Interviewer: Which surface does this nanobody cover on its target, the antitoxin Xre/MbcA/ParS toxin-binding domain-containing protein from Dyella?

The target sequence is MMAEKSCFEKILVDIRRVDAMRDTLLSEAFSALEIMQSNLASMLLLNVGDRHLAERWMSTHRRAFGGRTAYEMLVDGELDVVWEKVSSEGREFDSIELGS

The starting nanobody is QVQLQESGGGLVQAGGSLRLSCAASGYTGIFDITGWYRQAPGKEREFVAAIFDDGSTPYADSVKGRFTISRDNAKNTVYLQMNSLKPEDTAVYYCAALRSSSSSSSYWGQGTQVTVSS

Structure prediction before any mutation:
Amino acid sequence: MMAEKSCFEKILVDIRRVDAMRDTLLSEAFSALEIMQSNLASMLLLNVGDRHLAERWMSTHRRAFGGRTAYEMLVDGELDVVWEKVSSEGREFDSIELGS
Amino acid sequence: QVQLQESGGGLVQAGGSLRLSCAASGYTGIFDITGWYRQAPGKEREFVAAIFDDGSTPYADSVKGRFTISRDNAKNTVYLQMNSLKPEDTAVYYCAALRSSSSSSSYWGQGTQVTVSS
């Protein structure tokens, strides 16, 4: 019936809106990284091979960062630690390293 | 169409030297980064050295002081001079480059084998 379909349509619209907002923020954050830390961004793009994966990489909570994201590490002034992690990403894709 | 071709690999005794070349075709500009990576059998691929468009040249700790990366823009070629080679340097060496145009494209070569015998 239209009532049930309308309920799920509203839920899907809301979910897609949140997903789109997150994607936009991740893209904007990475664009800022490309300006403020261009070599780090380039190294990450090269190692990961996909911009969307690099955007997510920066926003993934990691054990190597004590549970922080790479952006949180940069805010905390730990660029050298982020750099070491990014440069060690010369491995094949591993779901653990991509924060999943 | 951008392509990267590695050359200069081979068999060398420990303590010896090799110079790897990464020649680019299909693009005459400077890449945002050109890097060397290596992968030994049964191991994950690891970063070796890179040269950025600003001239910065980071190295992995394991190769600092022994390897030197350089760029010859007239030849569209990036070099990796490898000195004081150790058996642990044995691997396939890959060249990779990033062109961050509007489509942000990365390119990888097919690799060149370096074997360091004791």

Designer: It covers a helical patch where the target's hydrophobic M43, L45, L46 and W83 lie among the polar N39, S42, N47 and S87. Numbering runs sequentially along each chain, with no antibody scheme. The binder's I33, Y37, A96, L98 and S106 gather around target L46, and Y37 also hydrogen bonds to target N47. Binder F47 rests on target M43 and S87, while CDR2 covers target N39 and W83.

Every structure here, like every gain, loss or lack of change, is estimated by computation and not measured. Each variant is compared with the reference, the best design so far.

Interviewer: What does I33F do in CDR1?

Designer: Its predicted effect is strongly negative. The isoleucine fits against target S42, M43 and L46, whereas the phenylalanine variant cannot be placed reliably on the target. A rigid aromatic ring is probably too bulky for this space.

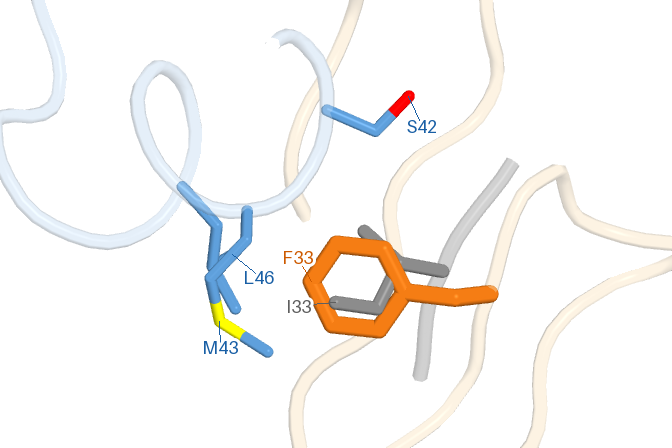
Binder edit I33F, with the old side chain in gray, the new one in orange, and target S42, M43 and L46 in blue. Here and below, any dashes link polar atoms that lie close in one sampled model; the text goes by what most predictions agree on, which may be fewer bonds.

Interviewer: And L98P, in CDR3?

Designer: It scores far below the reference. Leucine lies across target S42, L45 and L46, and with proline no dependable complex emerges. Proline has less reach and restricts the backbone, and either could be responsible.

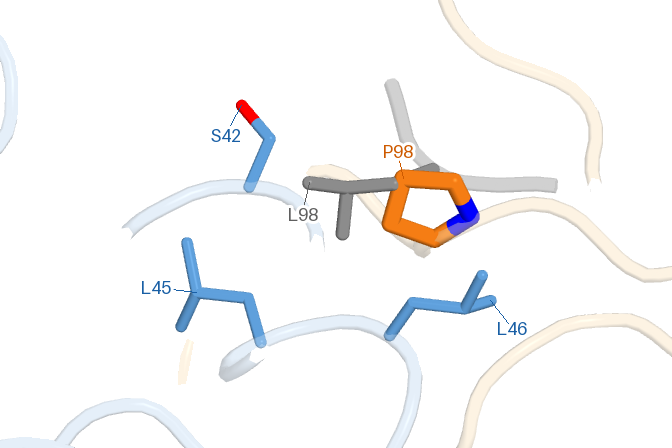
Binder edit L98P beside target S42, L45 and L46.

Interviewer: What about its neighbor, with A97W?

Designer: That is expected to hurt badly. Alanine only grazes target L46, and tryptophan leaves the binding arrangement uncertain. So faint a contact explains little, but the large ring may disrupt the base of CDR3.

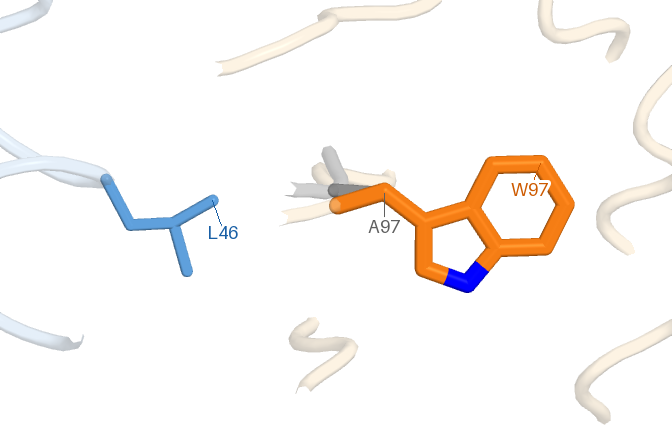
Binder edit A97W near target L46.

Interviewer: How does I33T fare together with S106D in CDR3?

Designer: The pair scores far below the reference. Both original residues touch target L46, and the variant has no convincing placement. A hydroxyl and a negative charge plausibly make poor neighbors for that leucine, though I cannot separate their effects.

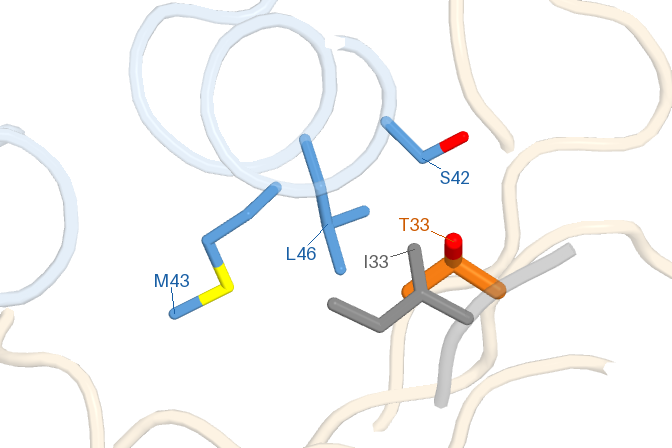
Binder edit I33T with target S42, M43 and L46.

Interviewer: What happens with S106L alone?

Designer: The predicted effect is negative. Leucine keeps the serine's contact with target L46 and reaches target G49, but the binder shifts. Its F52 picks up target M43, while its L98 loses target L46. The added bulk may displace packing that matters more than the contacts it brings.

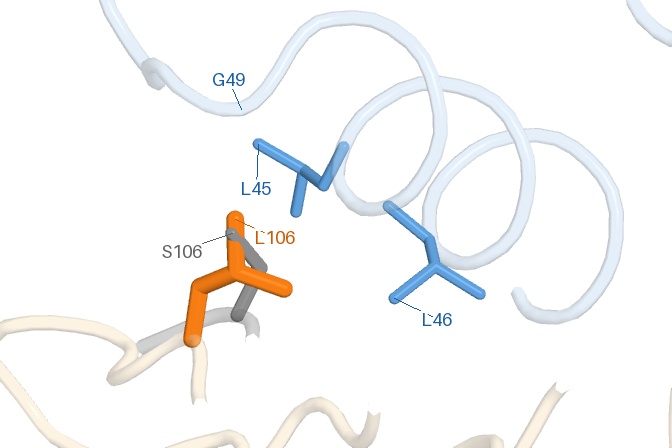
Binder edit S106L beside target L45, L46 and G49.

Interviewer: And S106A?

Designer: It scores about level with the reference, so serine stays. Alanine only brushes target L46, and the binder settles differently, with its S101 hydrogen bonding to target E34 and its W108 meeting target R91. Those gains may offset the lighter packing, and the serine hydroxyl appears dispensable.

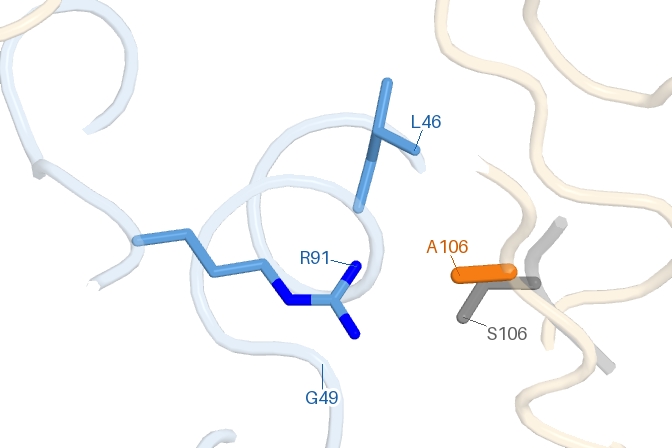
Binder edit S106A with target L46, G49 and R91.

Interviewer: What is the prediction for L98G?

Designer: It is expected to hurt. Glycine removes the side chain that covers target S42, L45 and L46, and the variant finds no trustworthy fit. Together with the proline result, this suggests that leucine's hydrophobic bulk matters, although a looser backbone could contribute.

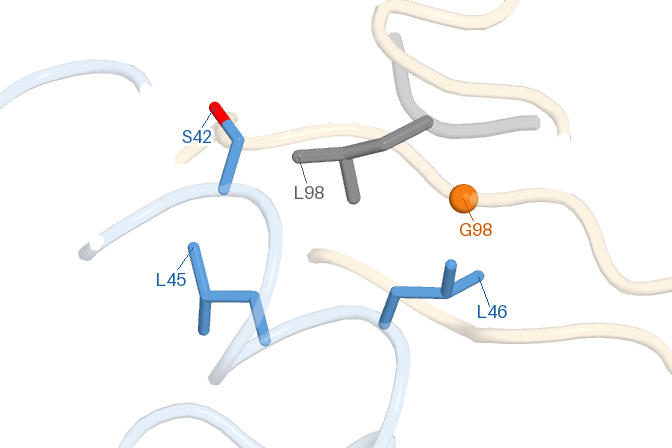
Binder edit L98G facing target S42, L45 and L46.

Interviewer: Back in CDR1, what does D32A do?

Designer: The predicted effect is positive, and this variant becomes the reference. Aspartate and alanine both just skim target S42, so direct contact does not explain the gain. Elsewhere, binder S101 comes to rest against target E34. Removing a negative charge may ease the approach to a surface carrying that glutamate, but this is an inference.

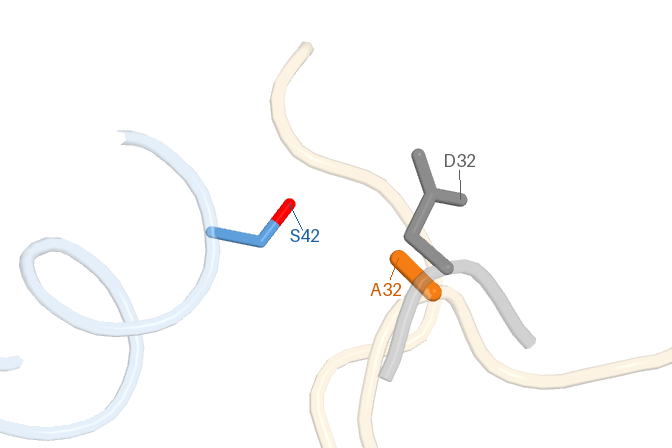
Binder edit D32A near target S42.

Interviewer: How about F52M with D54H, both in CDR2?

Designer: Together they are expected to hurt greatly. In the reference, F52 lies against target N39 and W83, and D54 hydrogen bonds to that same asparagine. The variant gives no reliable complex. Losing the flat ring, the carboxylate or both could account for it.

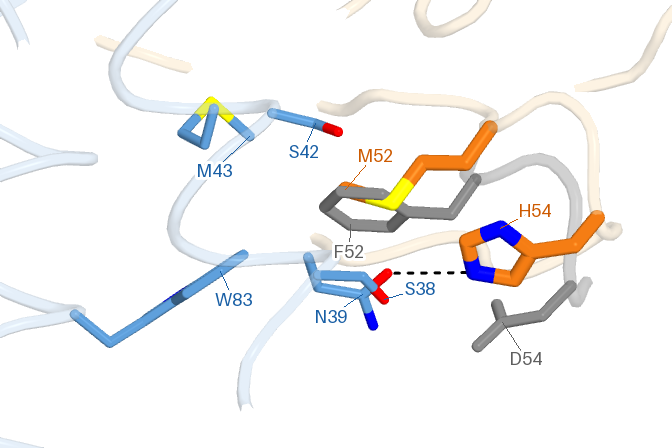
Binder edits F52M and D54H with target S38, N39, S42, M43 and W83.

Interviewer: And A32F with D54I?

Designer: That variant scores far below the reference, and its position on the target is unresolved. Isoleucine's side chain cannot replace the aspartate's hydrogen bond to target N39, while phenylalanine adds bulk where alanine scarcely meets target S42. Either edit might be the cause.

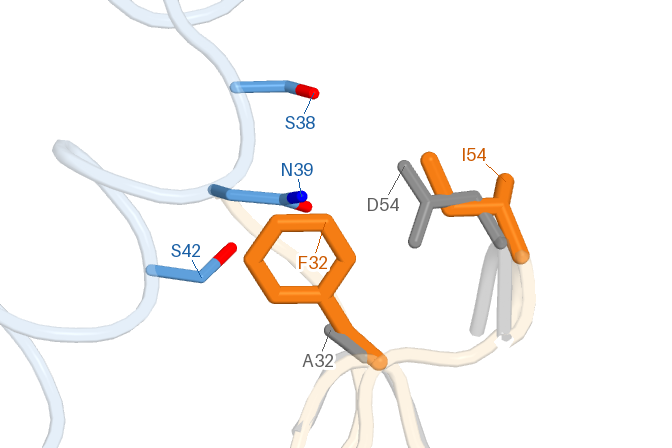
Binder edits A32F and D54I, laid onto the earlier design's pose, near target S38, N39 and S42.

Interviewer: What comes of I33Y with S106W?

Designer: The predicted effect is large and negative. Isoleucine and serine both sit against target L46, and with aromatic replacements no credible arrangement appears. Crowding would agree with I33F and S106L, though this pair does not show how much each edit costs.

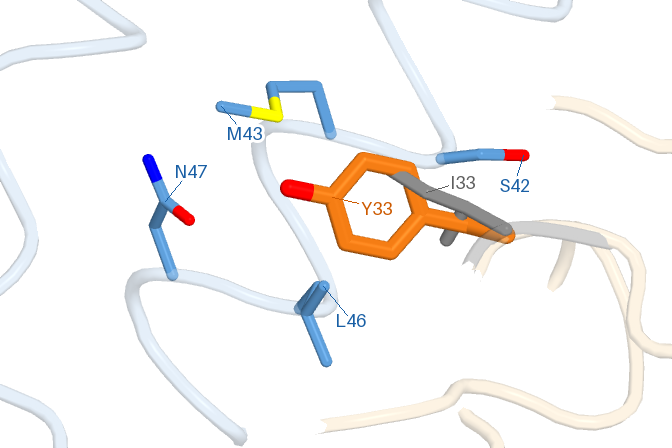
Binder edit I33Y, laid onto the earlier design's pose, with target S42, M43, L46 and N47.

Interviewer: What about F52N combined with S101L in CDR3?

Designer: It scores below the reference. Asparagine at 52 still touches target N39 but loses target W83. Leucine at 101 stays against target E34 and adds target A41 and S42, yet gives up the serine's hydrogen bond to the glutamate. The new packing apparently does not repay the lost aromatic contact and hydrogen bond.

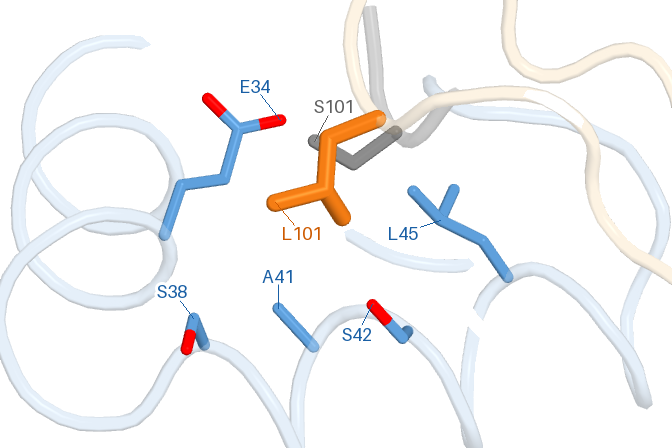
Binder edit S101L with target E34, S38, A41, S42 and L45.

Interviewer: How do R99E and S104R fare, both in CDR3?

Designer: They are expected to help, and both join D32A in the reference. Serine at 104 has no lasting contact with the target, whereas arginine forms a salt bridge with target E34 and a hydrogen bond to target S42. Binder S101 meanwhile stops resting on that glutamate. Position 99 makes no stable contact before or after. The long, positively charged arginine is the likelier explanation, but no variant isolates it, and the charge reversal at 99 could also affect the loop.

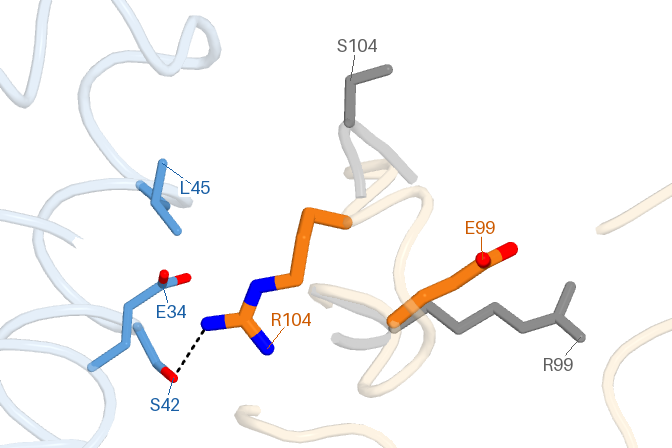
Binder edits S104R and R99E, with the old binder laid onto the new pose, near target E34, S42 and L45.

Interviewer: What does I33V do alongside P58D in CDR2?

Designer: The predicted effect is negative. The shorter valine keeps target S42 and L46 but no longer reaches target M43. Aspartate at 58 retains proline's contact with target W83 and adds a hydrogen bond to it, while binder Y37 loses its packing against target N47. Thinner packing or the new charge could each be costly.

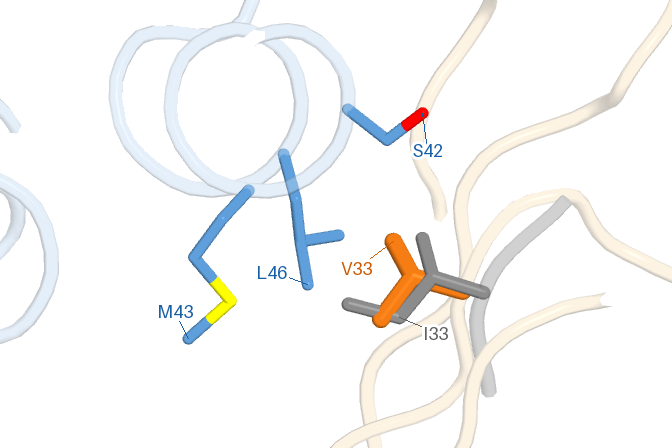
Binder edit I33V beside target S42, M43 and L46.

Interviewer: And I33L with L98E?

Designer: This pair is expected to hurt. Leucine at 33 keeps isoleucine's partners, while glutamate at 98 loses target S42 and remains against target L45 and L46. Binder R104 gains contact with target L45, and binder S106 hydrogen bonds to that residue's backbone and touches target L46. However, binder Y37 loses its packing against target L46 and N47, and binder E44 parts from target R91. I suspect the charge set against the leucines, although neither edit is seen alone.

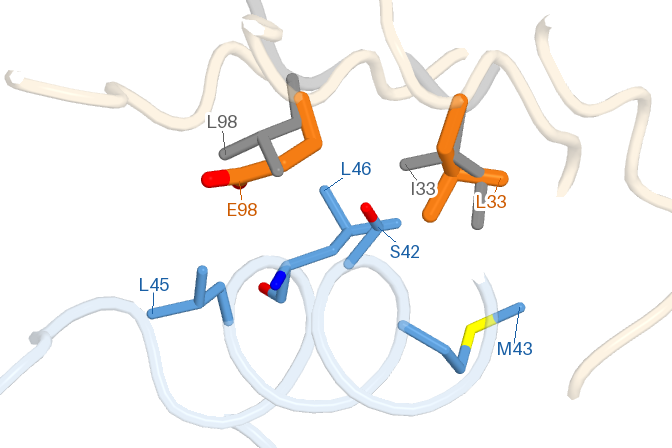
Binder edits I33L and L98E with target S42, M43, L45 and L46.

Interviewer: What does P58D do by itself?

Designer: It scores below the reference. Proline's packing against target W83 gives way to a hydrogen bond with target S87, and binder L98 loses target L46. Both variants with this aspartate gain a hydrogen bond yet fare worse, so proline's nonpolar ring or its rigidity probably suits the site better. It also means the earlier decline cannot be pinned on I33V.

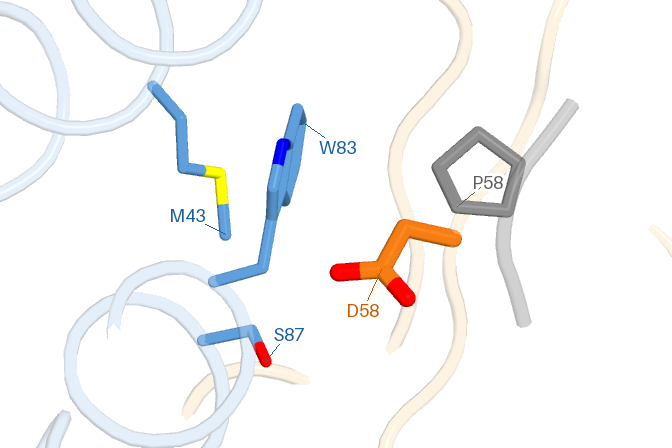
Binder edit P58D with target M43, W83 and S87.

Interviewer: How about A32M with F52G?

Designer: The predicted effect is strongly negative. Glycine removes the ring that meets target N39 and W83, methionine lengthens a side chain that hardly touches target S42, and the complex cannot be modelled with confidence. Every variant replacing binder F52 fares worse, but each carries another edit, so the ring's importance remains an inference.

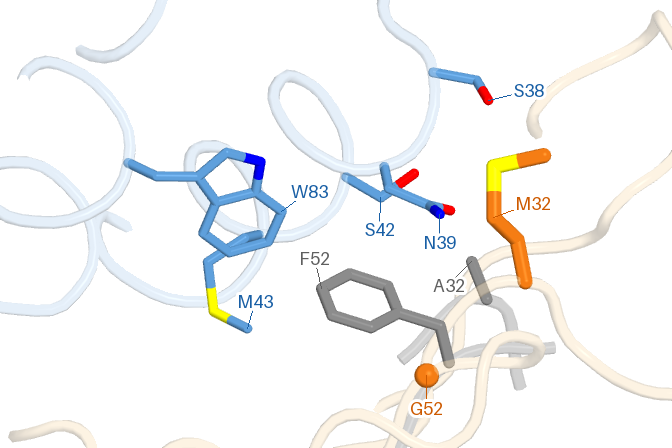
Binder edits F52G and A32M with target S38, N39, S42, M43 and W83.

Interviewer: Which design comes out best overall?

Designer: The one carrying D32A, R99E and S104R. It scores far above the start, and its predicted interface is moderately confident.

Its sequence is QVQLQESGGGLVQAGGSLRLSCAASGYTGIFAITGWYRQAPGKEREFVAAIFDDGSTPYADSVKGRFTISRDNAKNTVYLQMNSLKPEDTAVYYCAALESSSSRSSYWGQGTQVTVSS

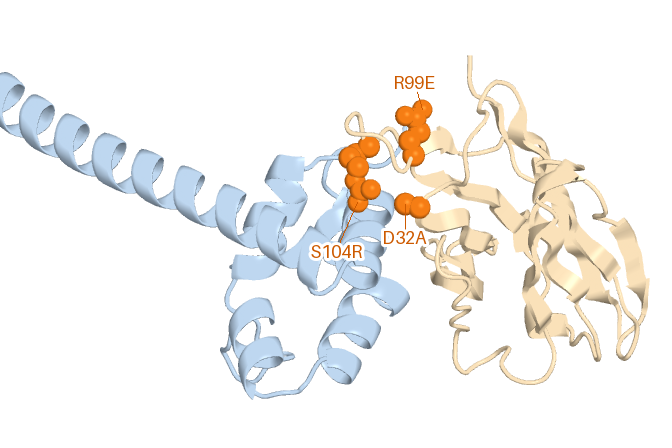
The whole final complex, with the target in pale blue, the binder in pale orange and the side chains changed by D32A, R99E and S104R as orange spheres.

Interviewer: So what does this target want from a binder?

Designer: The predictions favor snug hydrophobic packing around target M43, L45 and L46. That means medium-sized aliphatic side chains at binder 33 and 98, supported by A96 and the framework's Y37 and F47. In CDR2 they favor keeping the aromatic F52 and the ring of P58 against target W83, with D54 hydrogen bonding to target N39. At the edge, they favor alanine at binder 32 and an arginine at 104 that reaches target E34, the latter seen only alongside glutamate at 99.

They disfavor large aromatics at binder 33 or 97, proline or glycine at 98, bulk at 106 and aspartate at 58. Paired edits also caution, less firmly, against negative charges beside target L46. Extra contacts are no sure gain in these models when the packing around that leucine loosens.